# Side-chain swaps in a nanobody against a Bacillales N-acetyltransferase domain

The nanobody covered a surface of helices, strands and connecting loops on an N-acetyltransferase domain-containing protein from Bacillales. This surface mixed aromatic side chains with charged residues and accessible backbone groups. All structures and binding effects described here were computed; none were measured.

Target sequence: MVWQEKSLQPVEDLTLRQAEVDDLDMRIRLSVEAFGMSREDAQSMERSFEKEGNTNMLMIDVNGQTVGKIRVSQKDGQAWIYGFSILPEHQGKGIGRNVLRRVIKDQSSVGHSVHLEVETKNDHALGLYKAVGFQIVHSQDYYLYRL

Starting nanobody sequence: QVQLVESGGGLVQAGDSLRLSCAASGRTISHKTMGWFRQALGKEREFVAVIMGHTGDTYYTDSVKGRFTISRDNAKNTVYLQMNSLKPEDTAVYYCARIADFIDADTGSGKLHPYWGQGTQVTVSS

Numbering is sequential along each chain and does not follow an antibody scheme. In the starting model, binder framework residues F37, R45 and F47 lay against the target helix bearing D41 and S44. CDR2 met the strands around target W80 and Y82, while CDR3 reached target F35, F84 and E119. All swaps were made in the binder.

## 1. F102->E/D104->F

In summary, F102->E/D104->F was a predicted improvement over the start. In CDR3, F102 had rested against target E117, V118 and E119; glutamate kept the V118 contact but placed its negative charge near E119. Position 104 left target H124 for A34 and formed a main-chain hydrogen bond with F84. Binder L112 paired similarly with target G36, while binder D106 lost its links to target G92 and R97.

The new backbone pairing may have outweighed the repulsion, although neither swap was isolated. Both were carried forward.

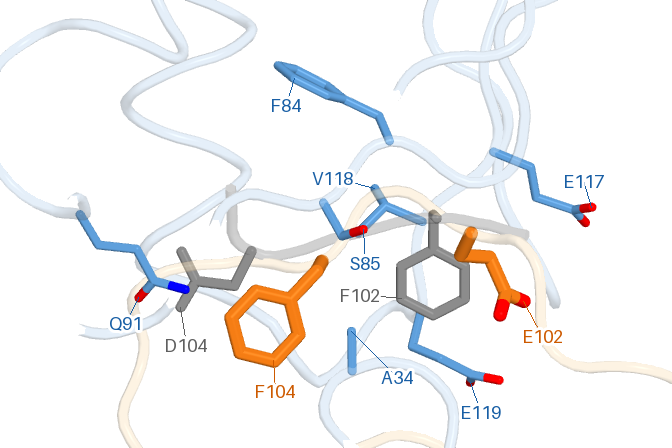
F102->E/D104->F near target A34, F84 and E119, with old side chains gray, new ones orange and target residues blue. Only one of the repeated predictions is pictured each time, with dashes for its possible hydrogen bonds; the text counts only contacts that most of the models share.

## 2. R27->T

For R27->T, predicted binding was about unchanged relative to the running best. The CDR1 arginine had formed a salt bridge with target D141, whereas threonine found no lasting partner. That bridge appeared dispensable, or was offset by new hydrogen bonds from binder D106 to the target backbone at G92 and G96. The swap was not kept.

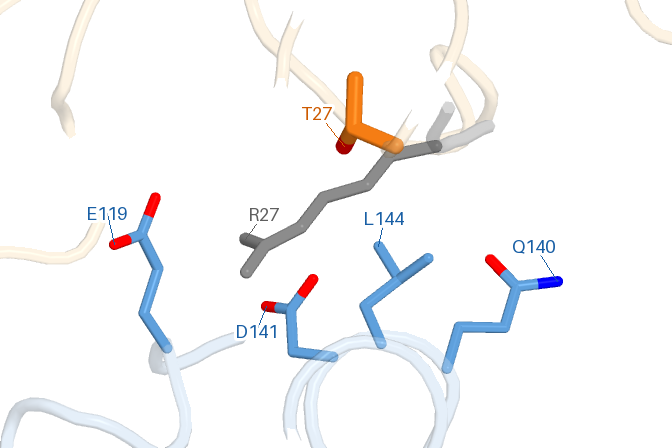
R27->T beside target E119, Q140 and D141.

## 3. T55->I

When T55->I was put into the binder, predicted affinity rose. Isoleucine at this CDR2 position lay against target S73, K75 and W80, as threonine had, but the backbone hydrogen bond to K75 disappeared. Farther away, binder A105 gained contact with target F84, and binder D106 bonded to the backbone of target G92. The local contacts did not explain the gain. I55 joined the running best.

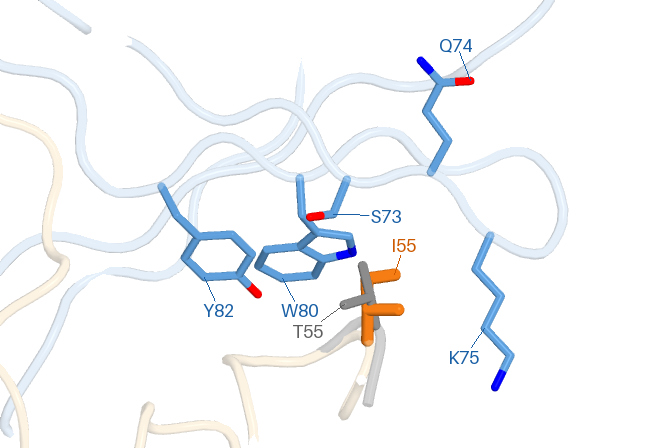
T55->I among target S73, K75 and W80.

## 4. V50->L/Y115->W

The pair V50->L/Y115->W amounted to a neutral change in predicted binding. Leucine in CDR2 met the same target residue as valine, F49. In CDR3, Y115 had only grazed target E119, and tryptophan made no stable contact. Neither larger side chain reached a new partner, and both were set aside.

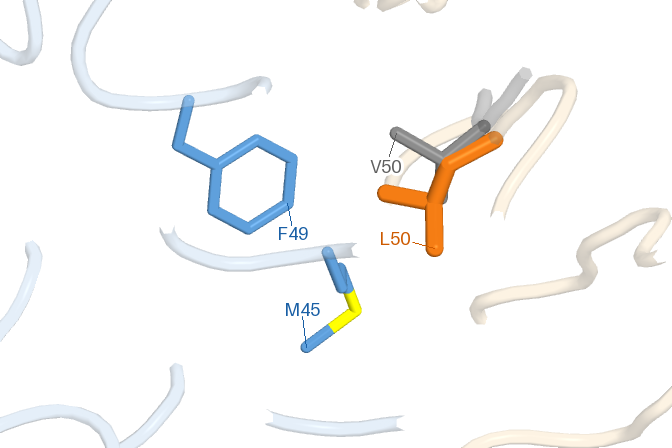
V50->L next to target M45 and F49.

## 5. D57->E

With D57->E, modelled binding stayed level with the running best. Lengthening this CDR2 acid by a methylene group exchanged a salt bridge to target R71 for a hydrogen bond to target S73. One polar interaction plausibly compensated for the other, and D57 was retained.

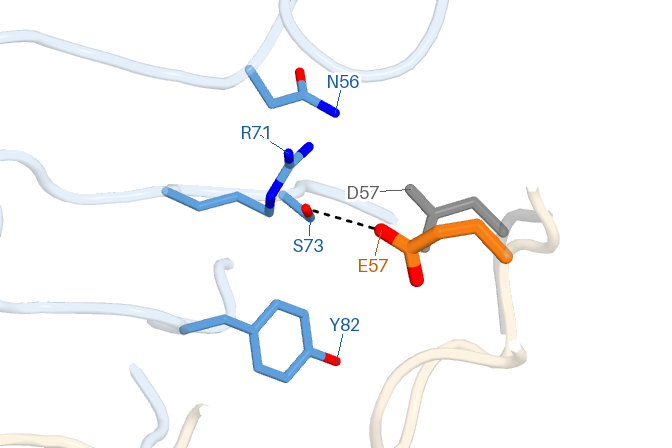
D57->E near target R71 and S73.

## 6. E102->Y/D106->R

On introducing E102->Y/D106->R, predicted affinity fell sharply. In CDR3, E102 had touched target V118, E119 and Y142 and hydrogen-bonded to the E119 backbone. Tyrosine lay against target F35 and E119 without that bond. Arginine at 106 gave up the aspartate's bond to the backbone of target G92 and found no steady replacement.

Binder A100 and A105 also lost contact with target F35 and F84, respectively, suggesting a wider disturbance of the loop. Both swaps were discarded.

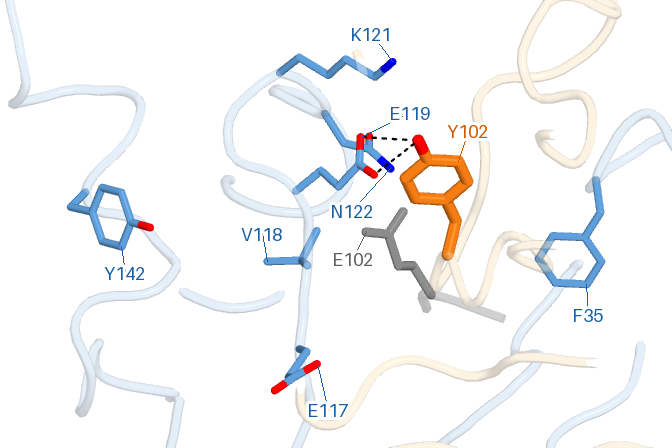
E102->Y with target F35, V118, E119 and Y142.

## 7. Y59->I/I103->A

The computed result for Y59->I/I103->A was an improvement. In CDR2, isoleucine preserved the tyrosine's contacts with target F49 and E52 but not its hydrogen bond to R71, which now formed a salt bridge with binder D101. In CDR3, alanine at 103 stayed against target I81 and Y129, relinquished F84 and L116, and gained a main-chain hydrogen bond with E117.

A smaller side chain may have let the backbones approach more closely, though the swaps' contributions could not be separated. Both entered the running best.

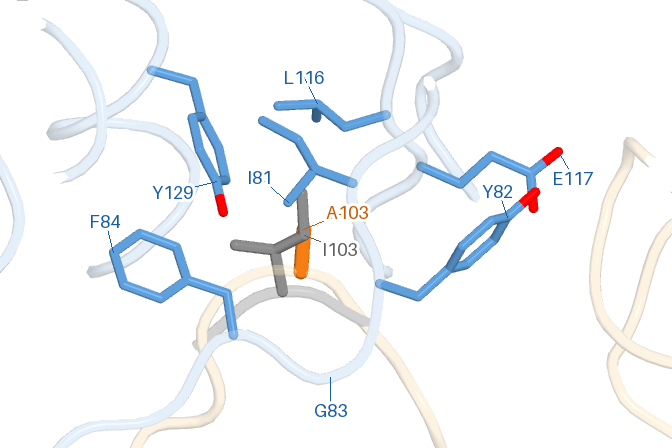
I103->A among target I81, F84, E117 and Y129.

## 8. K32->M/A100->K/F104->Y

For K32->M/A100->K/F104->Y, predicted binding weakened relative to the running best. Methionine removed the CDR1 salt bridge to target E117 and the contact with Y142. In CDR3, K100 stayed against target F35 and added a salt bridge to E119, while Y104 reproduced the phenylalanine's contacts. Binder L112 and P114 came away from target F35 and G36.

Loss of the E117 bridge was a plausible cause, as was the loosened end of CDR3. None of the swaps was kept.

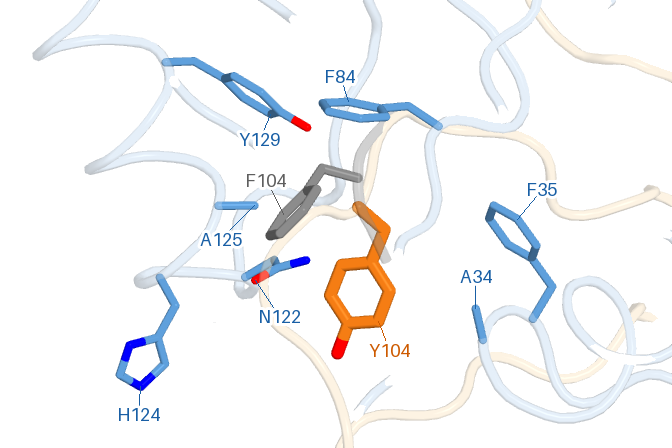
F104->Y near target F84, A125 and Y129.

## 9. F104->D

When F104->D restored the original residue, expected affinity held. Aspartate lost the ring's contact with target A125 and hydrogen-bonded to N122 instead, while the backbone bonds to target F84 and Y129 persisted. At this stage, the position seemed to depend more on its main chain than on an aromatic ring. The running best kept F104.

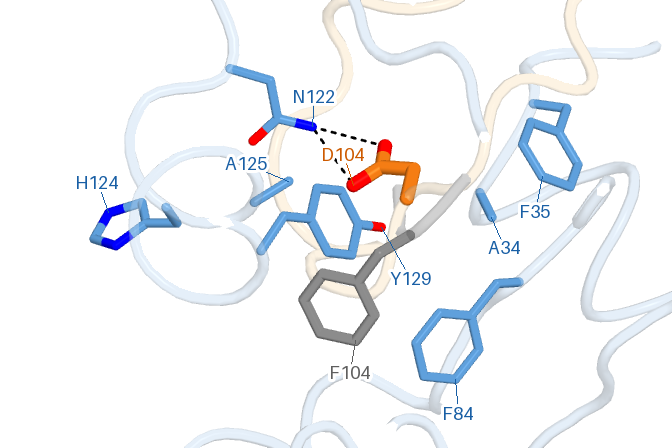
F104->D beside target F84, N122 and A125.

## 10. D106->S/L112->I

Taken together, D106->S/L112->I was predicted to be neutral. Both aspartate and serine at CDR3 position 106 only brushed the target in these models. Isoleucine at 112 reduced the leucine's packing against target F35 to a glancing contact, apparently at little net cost. Neither swap was adopted.

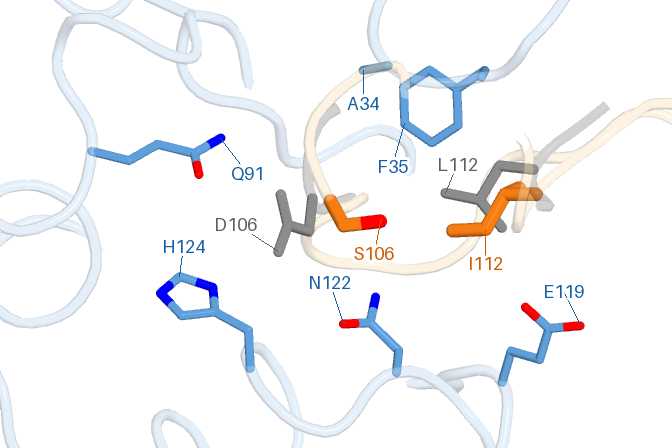
D106->S/L112->I with target A34, F35, Q91 and H124.

## 11. I55->D/T107->M

With I55->D/T107->M, computed binding was comparable to the running best. Aspartate in CDR2 lost the isoleucine's contacts with target Q74 and W80, but gained a salt bridge to R71 and hydrogen bonds to S73 and K75. Position 107 in CDR3 remained marginal to the interface. Polar bonds may have substituted for nonpolar packing on this mixed patch. The swaps were not carried forward.

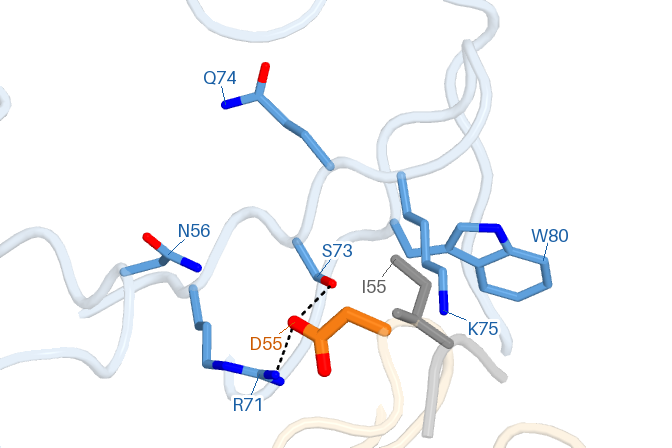
I55->D among target R71, S73, K75 and W80.

## 12. R27->Y/I55->F/A100->T

After R27->Y/I55->F/A100->T went into the binder, predicted affinity remained about the same. Tyrosine in CDR1 lost the salt bridge to target D141, as threonine had in step 2. F55 covered the same target residues as isoleucine, and T100 met target F35 as alanine had. The extra bulk seemed tolerated without benefit, so the running best stood.

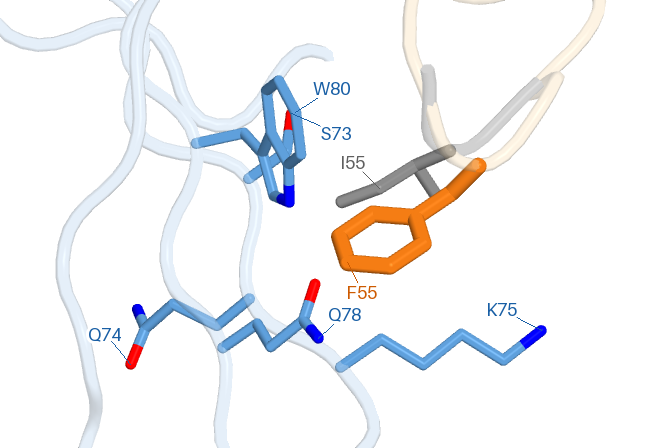
I55->F against target S73, Q74, K75 and W80.

## 13. H31->N/F104->N/T107->N

Overall, H31->N/F104->N/T107->N was a predicted improvement. N104 kept the main-chain pairing with target F84 and exchanged contacts at A125 and Y129 for packing against F35 and a hydrogen bond to the A34 backbone. Position 107, previously marginal, settled against target P88 and bonded through its backbone to Q91. In CDR1, H31 had scarcely reached the target, and asparagine made no persistent contact.

Better seating of CDR3 was a reasonable explanation, but no single swap could be credited. All were carried forward.

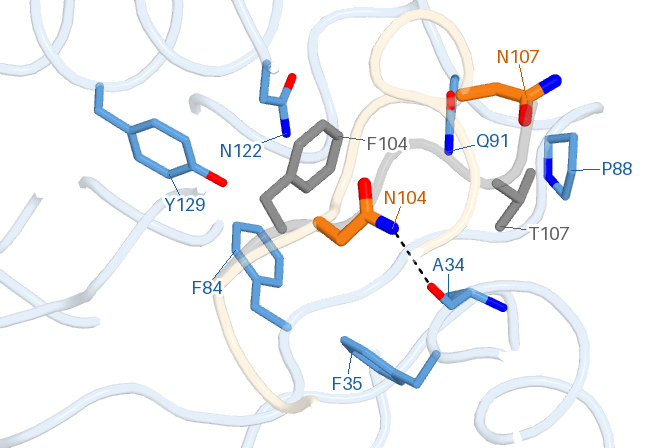
F104->N/T107->N near target A34, F35, F84, P88 and Q91.

## 14. E102->I/D106->L

For E102->I/D106->L, modelled binding was weaker than that of the running best. Isoleucine removed the negative charge near target E117 and E119 and lay against F84 and L116. Position 106 moved from target H124 to G96, L128 and Y129. Meanwhile, binder A103 lost target Y129, and binder N104 lost both its F35 contact and its pairing with F84.

The hydrophobic side chains may have displaced their neighbours in CDR3 as they found new partners. Both were dropped.

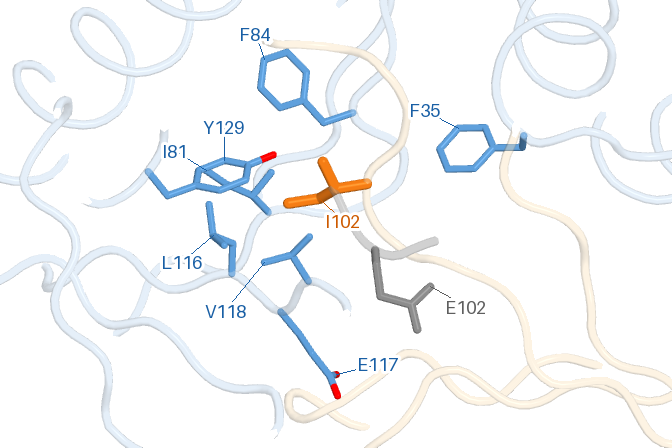
E102->I among target F84, L116 and E117.

## 15. G53->Y/A103->N/S109->Y

When G53->Y/A103->N/S109->Y was introduced, predicted affinity dropped steeply. Replacing the CDR2 glycine added contacts with target W80, Y82 and E117, but binder H54 lost its bond to Y82, and binder M52 and D57 lost target R71. In CDR3, N103 made side-chain hydrogen bonds to the target backbone in place of alanine's main-chain pairing with E117. Y109 touched target N122 without the serine's hydrogen bond.

Each swap enlarged a small residue, so crowding may have outweighed the added contacts. None was retained.

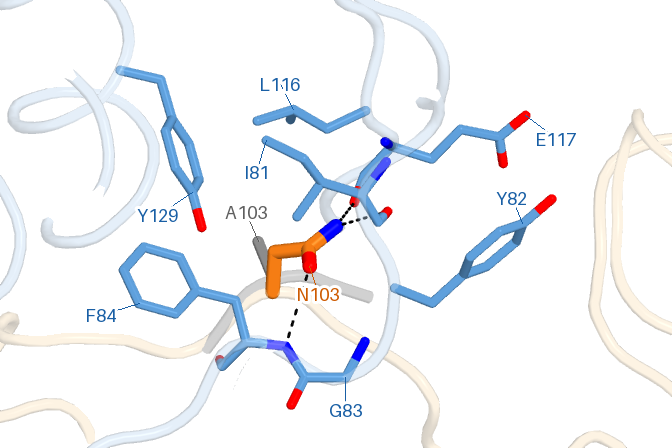
A103->N with target I81, G83, F84 and E117.

## 16. K32->Y/L112->H

The predicted result for K32->Y/L112->H was a setback. Tyrosine in CDR1 traded the salt bridge with target E117 for a hydrogen bond to D141. Histidine in CDR3 bonded to target N122 but lost the leucine's packing against F35 and its main-chain bonds with A34 and G36. Either loss could have been responsible, and the running best was left as it was.

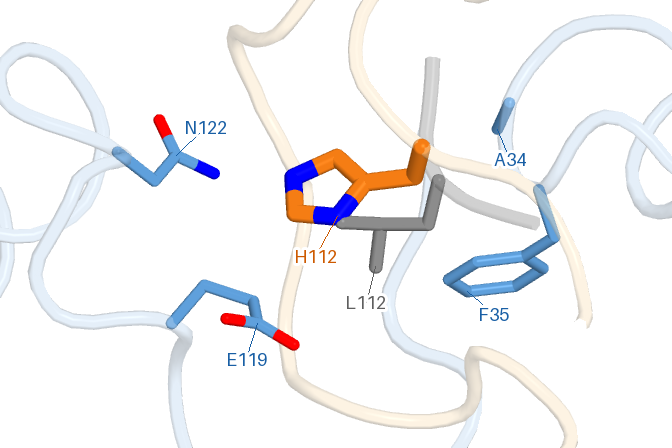
L112->H beside target A34, F35, E119 and N122.

## The resulting design and what the predictions favored

The best design overall came from step 13 and differed from the start by H31->N/T55->I/Y59->I/F102->E/I103->A/D104->N/T107->N. Its predicted binding was far better than that of the starting nanobody, and its interface was modelled with confidence.

Final nanobody sequence: QVQLVESGGGLVQAGDSLRLSCAASGRTISNKTMGWFRQALGKEREFVAVIMGHIGDTIYTDSVKGRFTISRDNAKNTVYLQMNSLKPEDTAVYYCARIADEANADNGSGKLHPYWGQGTQVTVSS

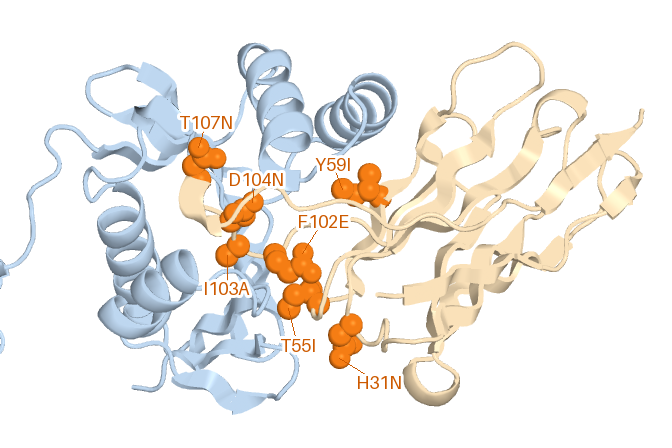
The final complex, with the target pale blue, the binder pale orange and side chains that differ from the start as orange spheres.

The predictions favored a CDR3 that paired its backbone with the target's: binder D101 with target G83, A103 with E117, N104 with F84, and L112 with A34 and G36. The preferred combination had glutamate at 102 despite the nearby target acids, a small residue at 103, asparagines at 104 and 107, and an aliphatic side chain at 112. These preferences came largely from combined swaps, and position 104 also accommodated phenylalanine or aspartate.

Outside CDR3, the favored design had lysine at 32 facing target E117 and isoleucine at 59 against target F49. At binder position 55, isoleucine was preferred to threonine, while aspartate and phenylalanine were tolerated alongside other swaps. Binder F37, R45, F47 and W116 covered the target helix around D41 and S44 but were never varied. Binder R27 appeared replaceable.

The predictions disfavored combinations that removed K32, replaced both E102 and D106 with hydrophobic or basic residues, or enlarged G53, A103 and S109 together. Those designs all made new side-chain contacts, yet the models favored preserving the existing backbone bonds and salt bridges.